The target is MraZ, a bacterial transcriptional regulator. Its site is mostly helical, with some strand and loop residues, and mixes hydrophobic patches with charged side chains.

Target sequence: MFGGWSIHNLDSKGRLAIPAKFRSILNQQGSQGIYVTTSTKCLVCYPDQEWSVLTDKVSKLPLLDKKAQAFRRYFISGATPCILDKQGRILIPPVLRDMAGLDGQVLLAGMQKTFEIWDKDLFYEERRKIAEEFDDLSTAMAELGI

The binder is a three-helix minibinder of 74 residues, starting from this sequence: MSEAERLIEAALEMVKEIKREYEKAGLSNPKPDTAIRLLRLLRESSLSDSRIMSIARQIFEVAADLAEELQAAQ

Predicted starting complex, target first:
Amino acid sequence: MFGGWSIHNLDSKGRLAIPAKFRSILNQQGSQGIYVTTSTKCLVCYPDQEWSVLTDKVSKLPLLDKKAQAFRRYFISGATPCILDKQGRILIPPVLRDMAGLDGQVLLAGMQKTFEIWDKDLFYEERRKIAEEFDDLSTAMAELGI
Amino acid sequence: MSEAERLIEAALEMVKEIKREYEKAGLSNPKPDTAIRLLRLLRESSLSDSRIMSIARQIFEVAADLAEELQAAQ
């Protein structure tokens, strides 16, 4: 669904124009906005509809153990809704930009159901590390469909 | 212990529980073993915490799908 990489710029107010390809996907599923949550050094963006699916699934995990609480804490609780404006842009809150180190050039990476927003240089550095560990990591990720 | 390390360990315990539940139900699925292997690779990797947590998030979503499949099969 969301796929590929693209380079974009934040404007001076922290707005990001969502690529037309990604906007088409949002429109097809009826999402009018996205939930933006942080990982340590990138932002993860869920369309409204995918956010609802994720939160419903997560509600079923208390049956496993307390370790599902850590996932909820790190990925779910910090999510911020961002609405696309008439020009197809979102405003990324300053705190999220600061946490993910986003300034100027950013890279959007499609991740099937979600997409991520990275500092461009950090993303290429991380990809280089994956390429150096290519056989084992890439194989396991492909087997999971990720 | 870093946040990424804590998340890896939590995900490992969760996927191992899912694997055990599949075995109890007499169901076969290779994904729990693959997820465990990937989590162990992440623990040994030179990737940043941010990238590790991004991949771990995706593994958690796979685990949630597996739990739904297990529930539906019962």
């Amino acid at each position: 669904m969301f796929g590929g990489w693209s380079i974009h710029n934040l404007d001076s107010k922290g707005r990001l124009a969502i690529p037309a390809k990604f906007r088409s996907i949002l429109n097809q599923q009826g999402s009018q906005g996205i939930y933006v949550t942080t990982s340590t050094k990138c932002l993860v963006c869920y369309p409204d509809q995918e956010w609802s699916v994720l939160t419903d699934k997560v509600s079923k995990l208390p049956l496993l153990d307390k370790k599902a609480q850590a996932f909820r804490r790190y990925f779910i609780s910090g999510a911020t809704p961002c609405i696309l404006d008439k020009q197809g842009r979102i405003l990324i809150p300053p705190v999220l930009r600061d946490m993910a180190g986003l300034d100027g050039q950013v890279l959007l990476a499609g991740m099937q159901k979600t997409f991520e927003i990275w500092d461009k240089d950090l993303f290429y550095e991380e990809r280089r590390k994956i390429a150096e560990e290519f056989d084992d990591l890439s194989t396991a990720m492909a087997e999971l469909g990720i | 212990m870093s946040e990424a390390e804590r998340l890896i360990e939590a995900a490992l315990e969760m996927v191992k529980e899912i694997k055990r539940e599949y075995e109890k139900a007499g169901l076969s699925n290779p994904k729990p073993d693959t997820a465990i292997r990937l989590l162990r690779l992440l623990r040994e990797s030179s990737l940043s915490d941010s990238r590790i947590m991004s991949i771990a998030r995706q593994i958690f979503e796979v685990a949630a799908d597996l739990a739904e499949e297990l529930q539906a099969a019962q």

Nothing here was measured; every structure and outcome is a computed prediction. All substitutions are in the binder, and each design is made from the best design so far.

We begin with E to V at position 3, S to E at 54 and F to P at 60. In helix 1, E3 rests on target Y74; in helix 3, S54 hydrogen-bonds to target E116 and F60 meets target F71. With these in place, the binder is predicted to underperform the start. No reliable pose emerges. Proline may disrupt the helix, and E54 may repel target E116.

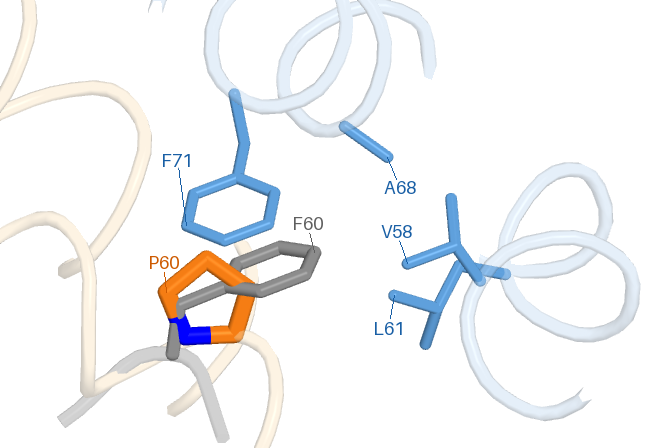
F to P at 60, overlaid on the earlier pose, with the old side chain gray, the new one orange and target V58, L61, A68 and F71 blue. The close-ups each come from a single predicted structure, whose polar contacts are dashed; the discussion ignores those that don't recur across predictions.

S to D at position 50 replaces a helix 3 serine that touches target T40 and hydrogen-bonds to target S39 and K41. In modelled binding, this design is inferior to the start. Its placement is uncertain, but a charged group may be hard to accommodate against this loop.

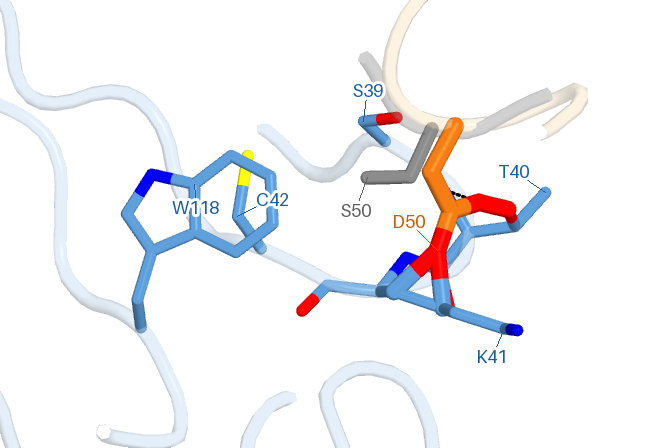
S to D at 50, near target S39, T40 and K41.

E to Y at position 13 replaces a helix 1 glutamate that forms a salt bridge with target K67. Predicted affinity decreases. There is no dependable pose, though losing the charge pair is a plausible cause.

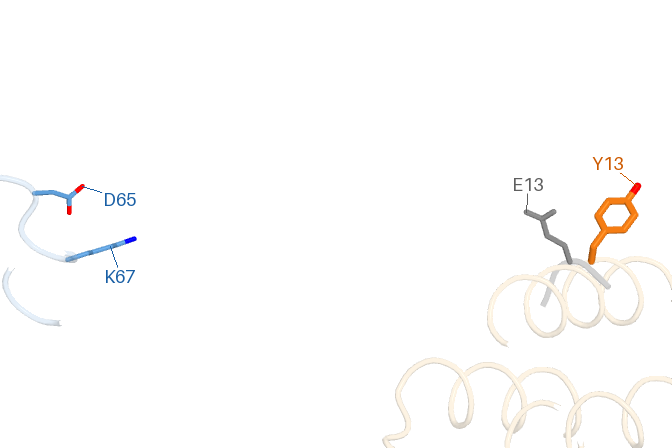
E to Y at 13, near target D65 and K67.

Next come R to V at position 37, L to F at 38 and Q to R at 58. In helix 2, R37 pairs with target E143 and L38 lies against target A140 and M141; in helix 3, Q58 touches target I146. There is reason to expect weaker binding. The binder cannot be placed confidently, so a lost salt bridge or crowding by phenylalanine remains a guess.

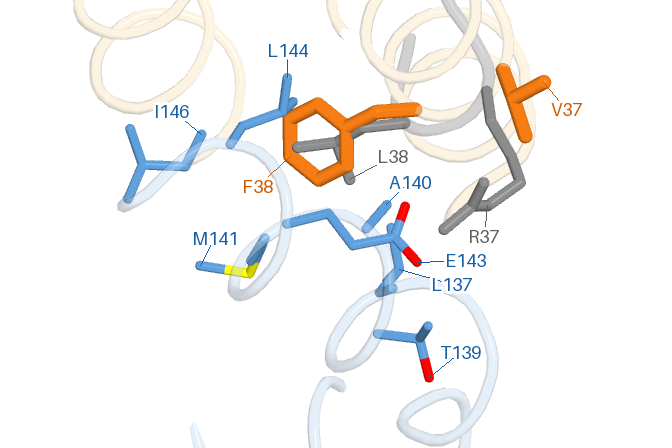
L to F at 38 and R to V at 37, near target A140, M141 and E143.

S to A at position 50 is paired with Q to R at 58, altering the contacts with the target's K41 loop and I146. This variant is predicted to bind more tightly than the start, and both substitutions carry forward. The A50 backbone hydrogen-bonds to target S39 and T40, while R58 stays on target I146. The serine hydroxyl seems dispensable, but neither change can take sole credit.

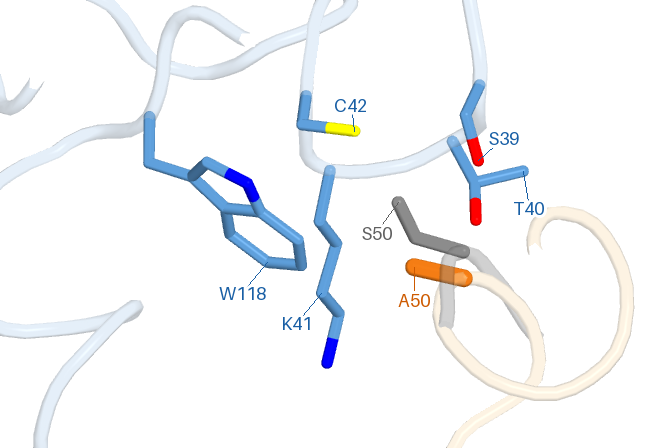
S to A at 50, near target S39, T40 and K41.

R to F at position 51 replaces a helix 3 arginine that now leans on target I130, having lost its salt bridge to target E116. With phenylalanine in place, the binder is predicted to far outbind the best design so far, and the substitution is kept. The ring contacts target W118, F123, E126, R127 and I130. This pocket of rings and aliphatic carbons probably suits an aromatic group better than a charge.

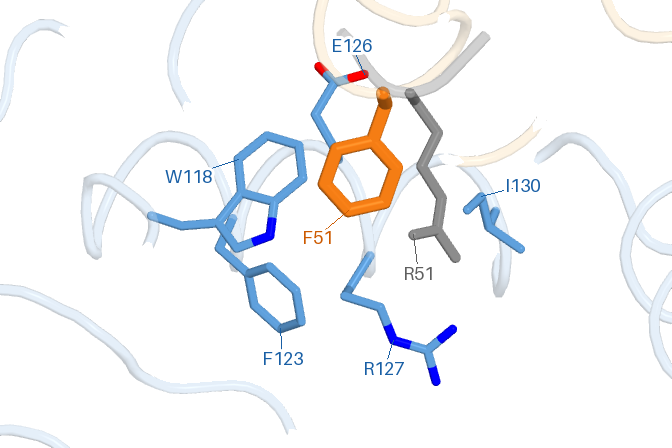
R to F at 51, among target W118, F123, E126, R127 and I130.

Consider L to N at position 41, M to H at 53 and R to H at 58. L41 touches target D136 and L137, M53 target Y74, and R58 target M111 and I146. In predicted binding, the design is far inferior to the best so far. N41 and H58 hydrogen-bond to target D136 and E116 respectively, and H53 shifts to target T40. The new polar bonds may not repay the loss of nonpolar surface.

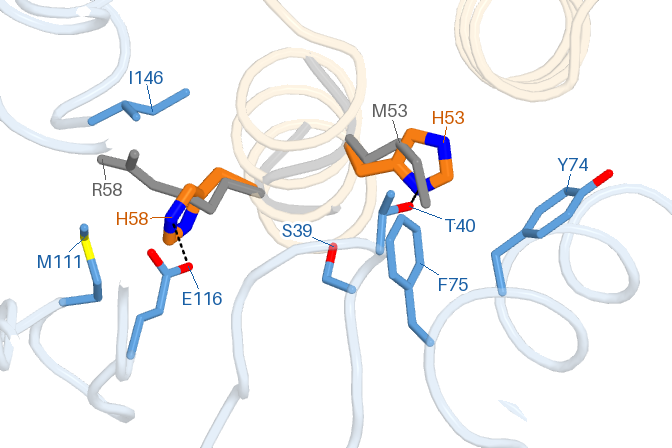
R to H at 58 and M to H at 53, near target T40, Y74, M111 and E116.

Another design has E to A at position 3, S to T at 48 and R to F at 57. E3 touches target Y74, and loop residue S48 hydrogen-bonds to target E126. R57, in helix 3, lies across the target's V44, F71 and F75, hydrogen-bonds to its Y46 and pairs with its E116. Computed affinity falls sharply. A3 loses steady contact, T48 keeps its bonds, and F57 retains only target V44 and F75. The missing polar bonds at 57 are a likely contributor.

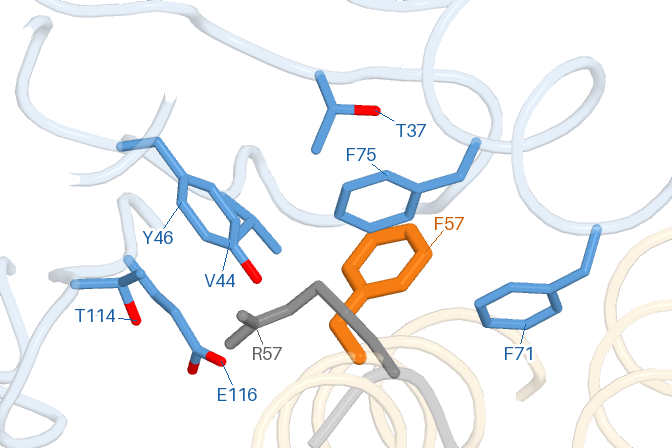
R to F at 57, near target V44, Y46, F75 and E116.

Now take A to E at position 10, R to H at 57 and A to V at 64. A10 grazes target A70, R57 links target Y46 and E116, and A64 touches target K57. Binding is expected to be weaker. E10 bonds to the backbone of target Q69 and A70, and V64 adds target L64. H57 lacks the salt bridge, a loss that may outweigh those gains.

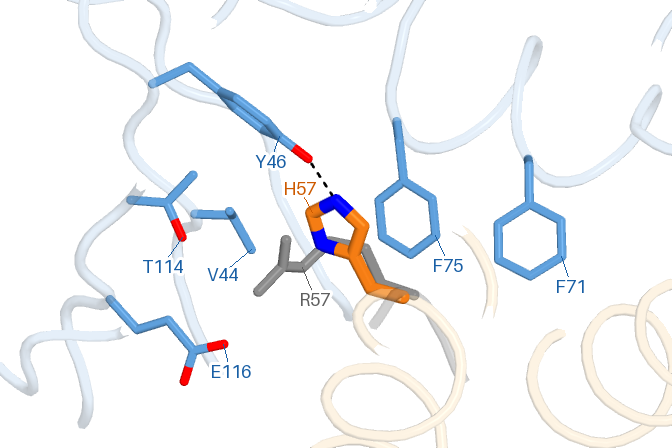
R to H at 57, near target Y46, F75 and E116.

I to W at position 18 and I to L at 55 change residues resting on target L63 and M141 respectively. This variant is predicted to bind much less tightly. W18 only brushes target L63, while L55 keeps its partner. Either new shape may fit poorly, but the contacts do not explain so large a drop.

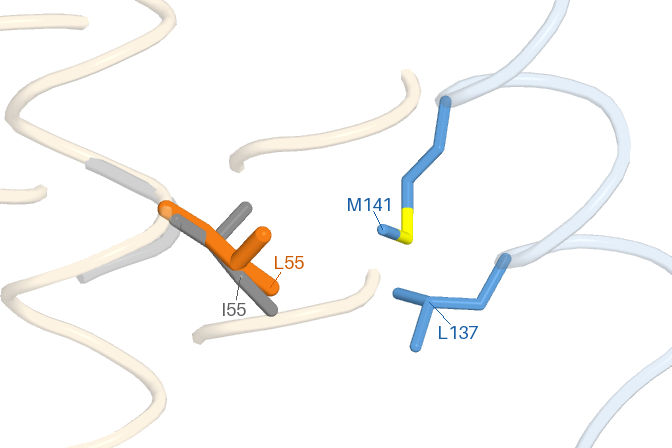
I to L at 55, near target L137 and M141.

R to L at position 57, R to S at 58 and V to M at 62 all fall in helix 3. R57 bonds to target Y46 and E116, R58 covers target M111 and I146, and V62 skims target L144 and I146. With these in place, the binder is predicted to fall far short of the best design so far. It finds no convincing pose, perhaps because replacing both arginines sacrifices polar bonds and packing together.

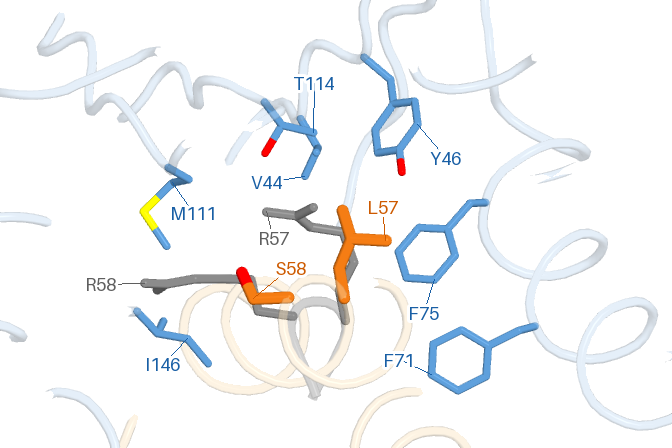
R to L at 57 and R to S at 58, near target Y46, F75, M111 and I146.

R to H at position 57 now comes alone, again replacing the partner of target Y46 and E116. In modelled binding, it makes the binder far inferior. Histidine keeps the bond to target Y46 but loses target E116 and F71, suggesting that arginine's reach and charge matter. The milder drop seen earlier hints that E10, V64 or both partly compensate.

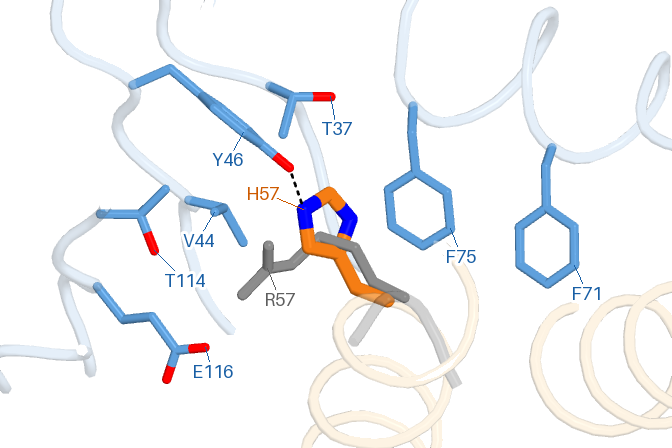
R to H at 57, near target V44, Y46, F71 and E116.

E to D at position 13 comes with A to L at 64 and L to W at 70. A64 touches target K57, while E13 and L70 have no stable contact at this stage. Predicted affinity increases, and all three carry forward. D13 forms a salt bridge with target K67, the binder's L64 meets target V58 and L61, and W70 reaches target L63. Both charge pairing and fuller hydrophobic coverage may help, though their shares are unknown.

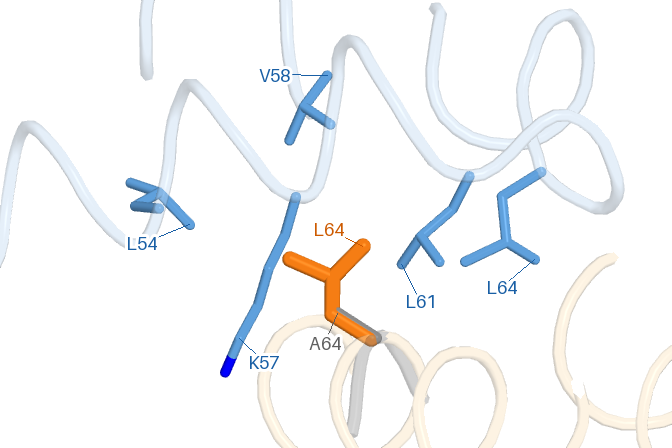
A to L at 64, near target K57, V58 and L61.

I to T at position 18 changes a helix 1 residue that now sits against target L64. There is reason to expect weaker binding. Threonine hardly reaches that leucine, and is probably too small and polar to cover it.

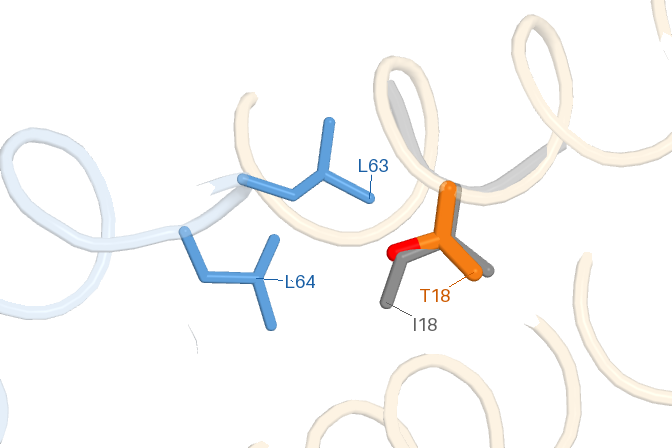
I to T at 18, near target L63 and L64.

F to N at position 51 and A to M at 63 replace the ring in the target's W118 pocket and an alanine grazing target L64. This variant is predicted to bind far less tightly. N51 hydrogen-bonds to target E126 but gives up target W118, F123 and R127, and M63 finds no steady partner. An underfilled pocket is a likely cause.

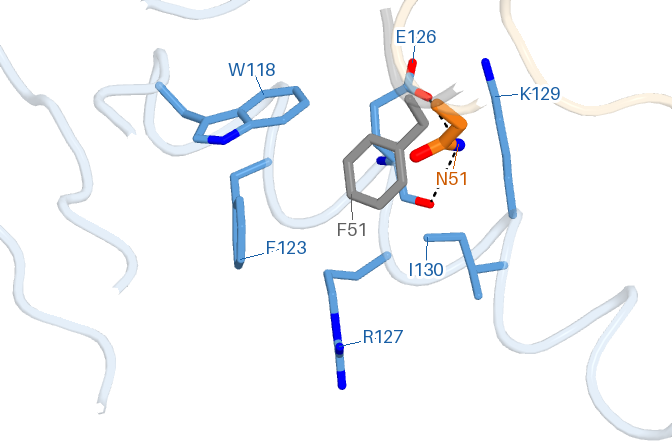
F to N at 51, near target W118, F123, E126 and I130.

Next are M to Y at position 53 and E to Y at 61. M53 lightly contacts target S39, T40, Y74 and F75; E61 hydrogen-bonds to target Y46 and touches target L54 and F71. With both tyrosines, the binder is predicted to underperform the best design so far. Y53 rests on target S39, and Y61 bonds to target E50. Target Y46 loses its hydrogen bonds from binder positions 57 and 61, which may explain the decline.

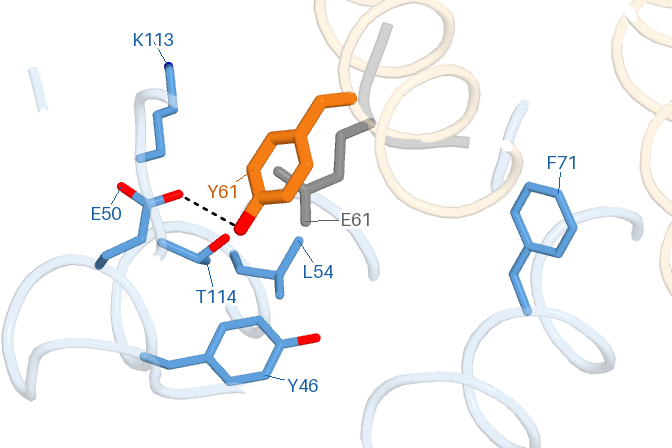
E to Y at 61, near target Y46, E50, L54 and K113.

R to I at position 6 and F to D at 51 replace a glancing contact with target Y74 and the ring beside target W118. In computed binding, the design is far inferior. I6 remains peripheral, while D51 loses most of the pocket and sits close to target E126. Charge repulsion probably compounds the lost packing.

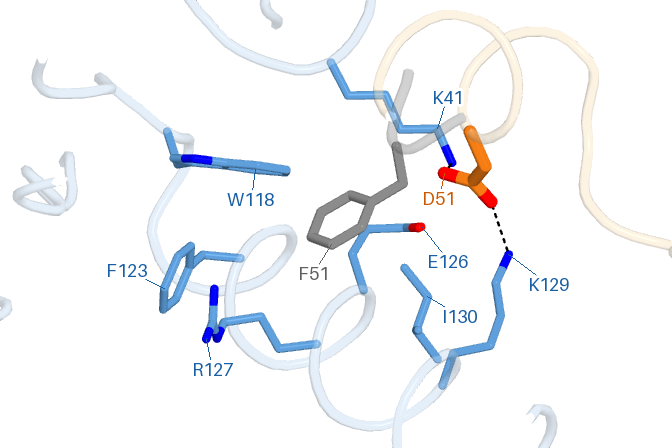
F to D at 51, near target W118, F123 and E126.

Take E to F at position 17, R to W at 58 and F to I at 60. E17 touches target L63 and K67, R58 target M111 and I146, and F60 target F71. Predicted affinity drops steeply. Yet all those contacts persist, with F17 adding target L64 and W58 adding target Q112. Some packing shifts elsewhere, but the contacts offer no clear explanation.

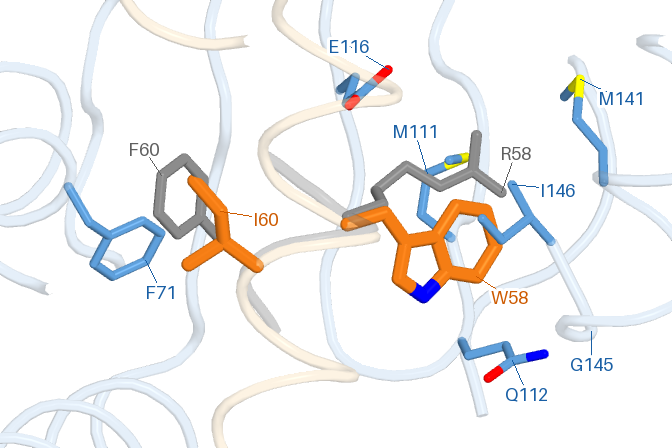
R to W at 58 and F to I at 60, near target F71, M111, Q112 and I146.

L to H at position 41 and W to Y at 70 alter residues lying on target D136 and L63 respectively. Binding is expected to be much weaker. H41 touches target D136 and L137, while Y70 scarcely reaches target L63. Reduced hydrophobic coverage at either position could be responsible.

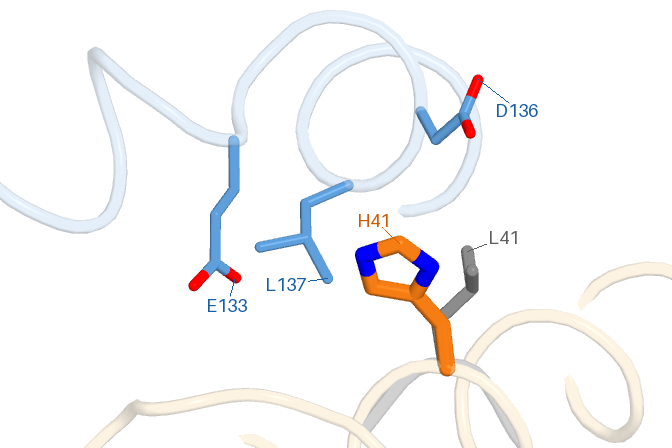
L to H at 41, near target E133, D136 and L137.

The best design overall carries E to D at position 13, S to A at 50, R to F at 51, Q to R at 58, A to L at 64 and L to W at 70. Its interface is modelled with confidence, and it is predicted to bind far better than the start.

Its sequence: MSEAERLIEAALDMVKEIKREYEKAGLSNPKPDTAIRLLRLLRESSLSDAFIMSIARRIFEVALDLAEEWQAAQ

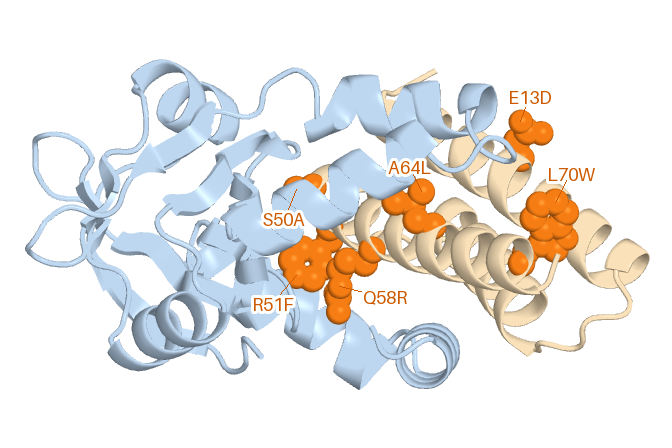
The final complex, with the target pale blue, the binder pale orange and side chains that differ from the start as orange spheres.

The predictions favor a binder anchored by two helix 3 residues, each tested alone: phenylalanine at 51, in the pocket around target W118, F123 and I130, and arginine at 57, reaching target Y46 and E116. Single substitutions also support isoleucine over threonine at 18, beside target L64, and an acidic residue at 13, facing target K67. Less certainly, because they were changed in groups, the predictions favor a small alanine at 50, arginine at 58, phenylalanine at 60, glutamate at 61 for target Y46, and hydrophobic coverage from the binder's L41, L64 and W70.

They disfavor aspartate at 50, polar or charged residues at 51, and shorter, neutral replacements at 57. Extra hydrogen bonds or bulkier side chains do not by themselves improve predicted binding, so preserve the existing packing and charge pairs when adding them.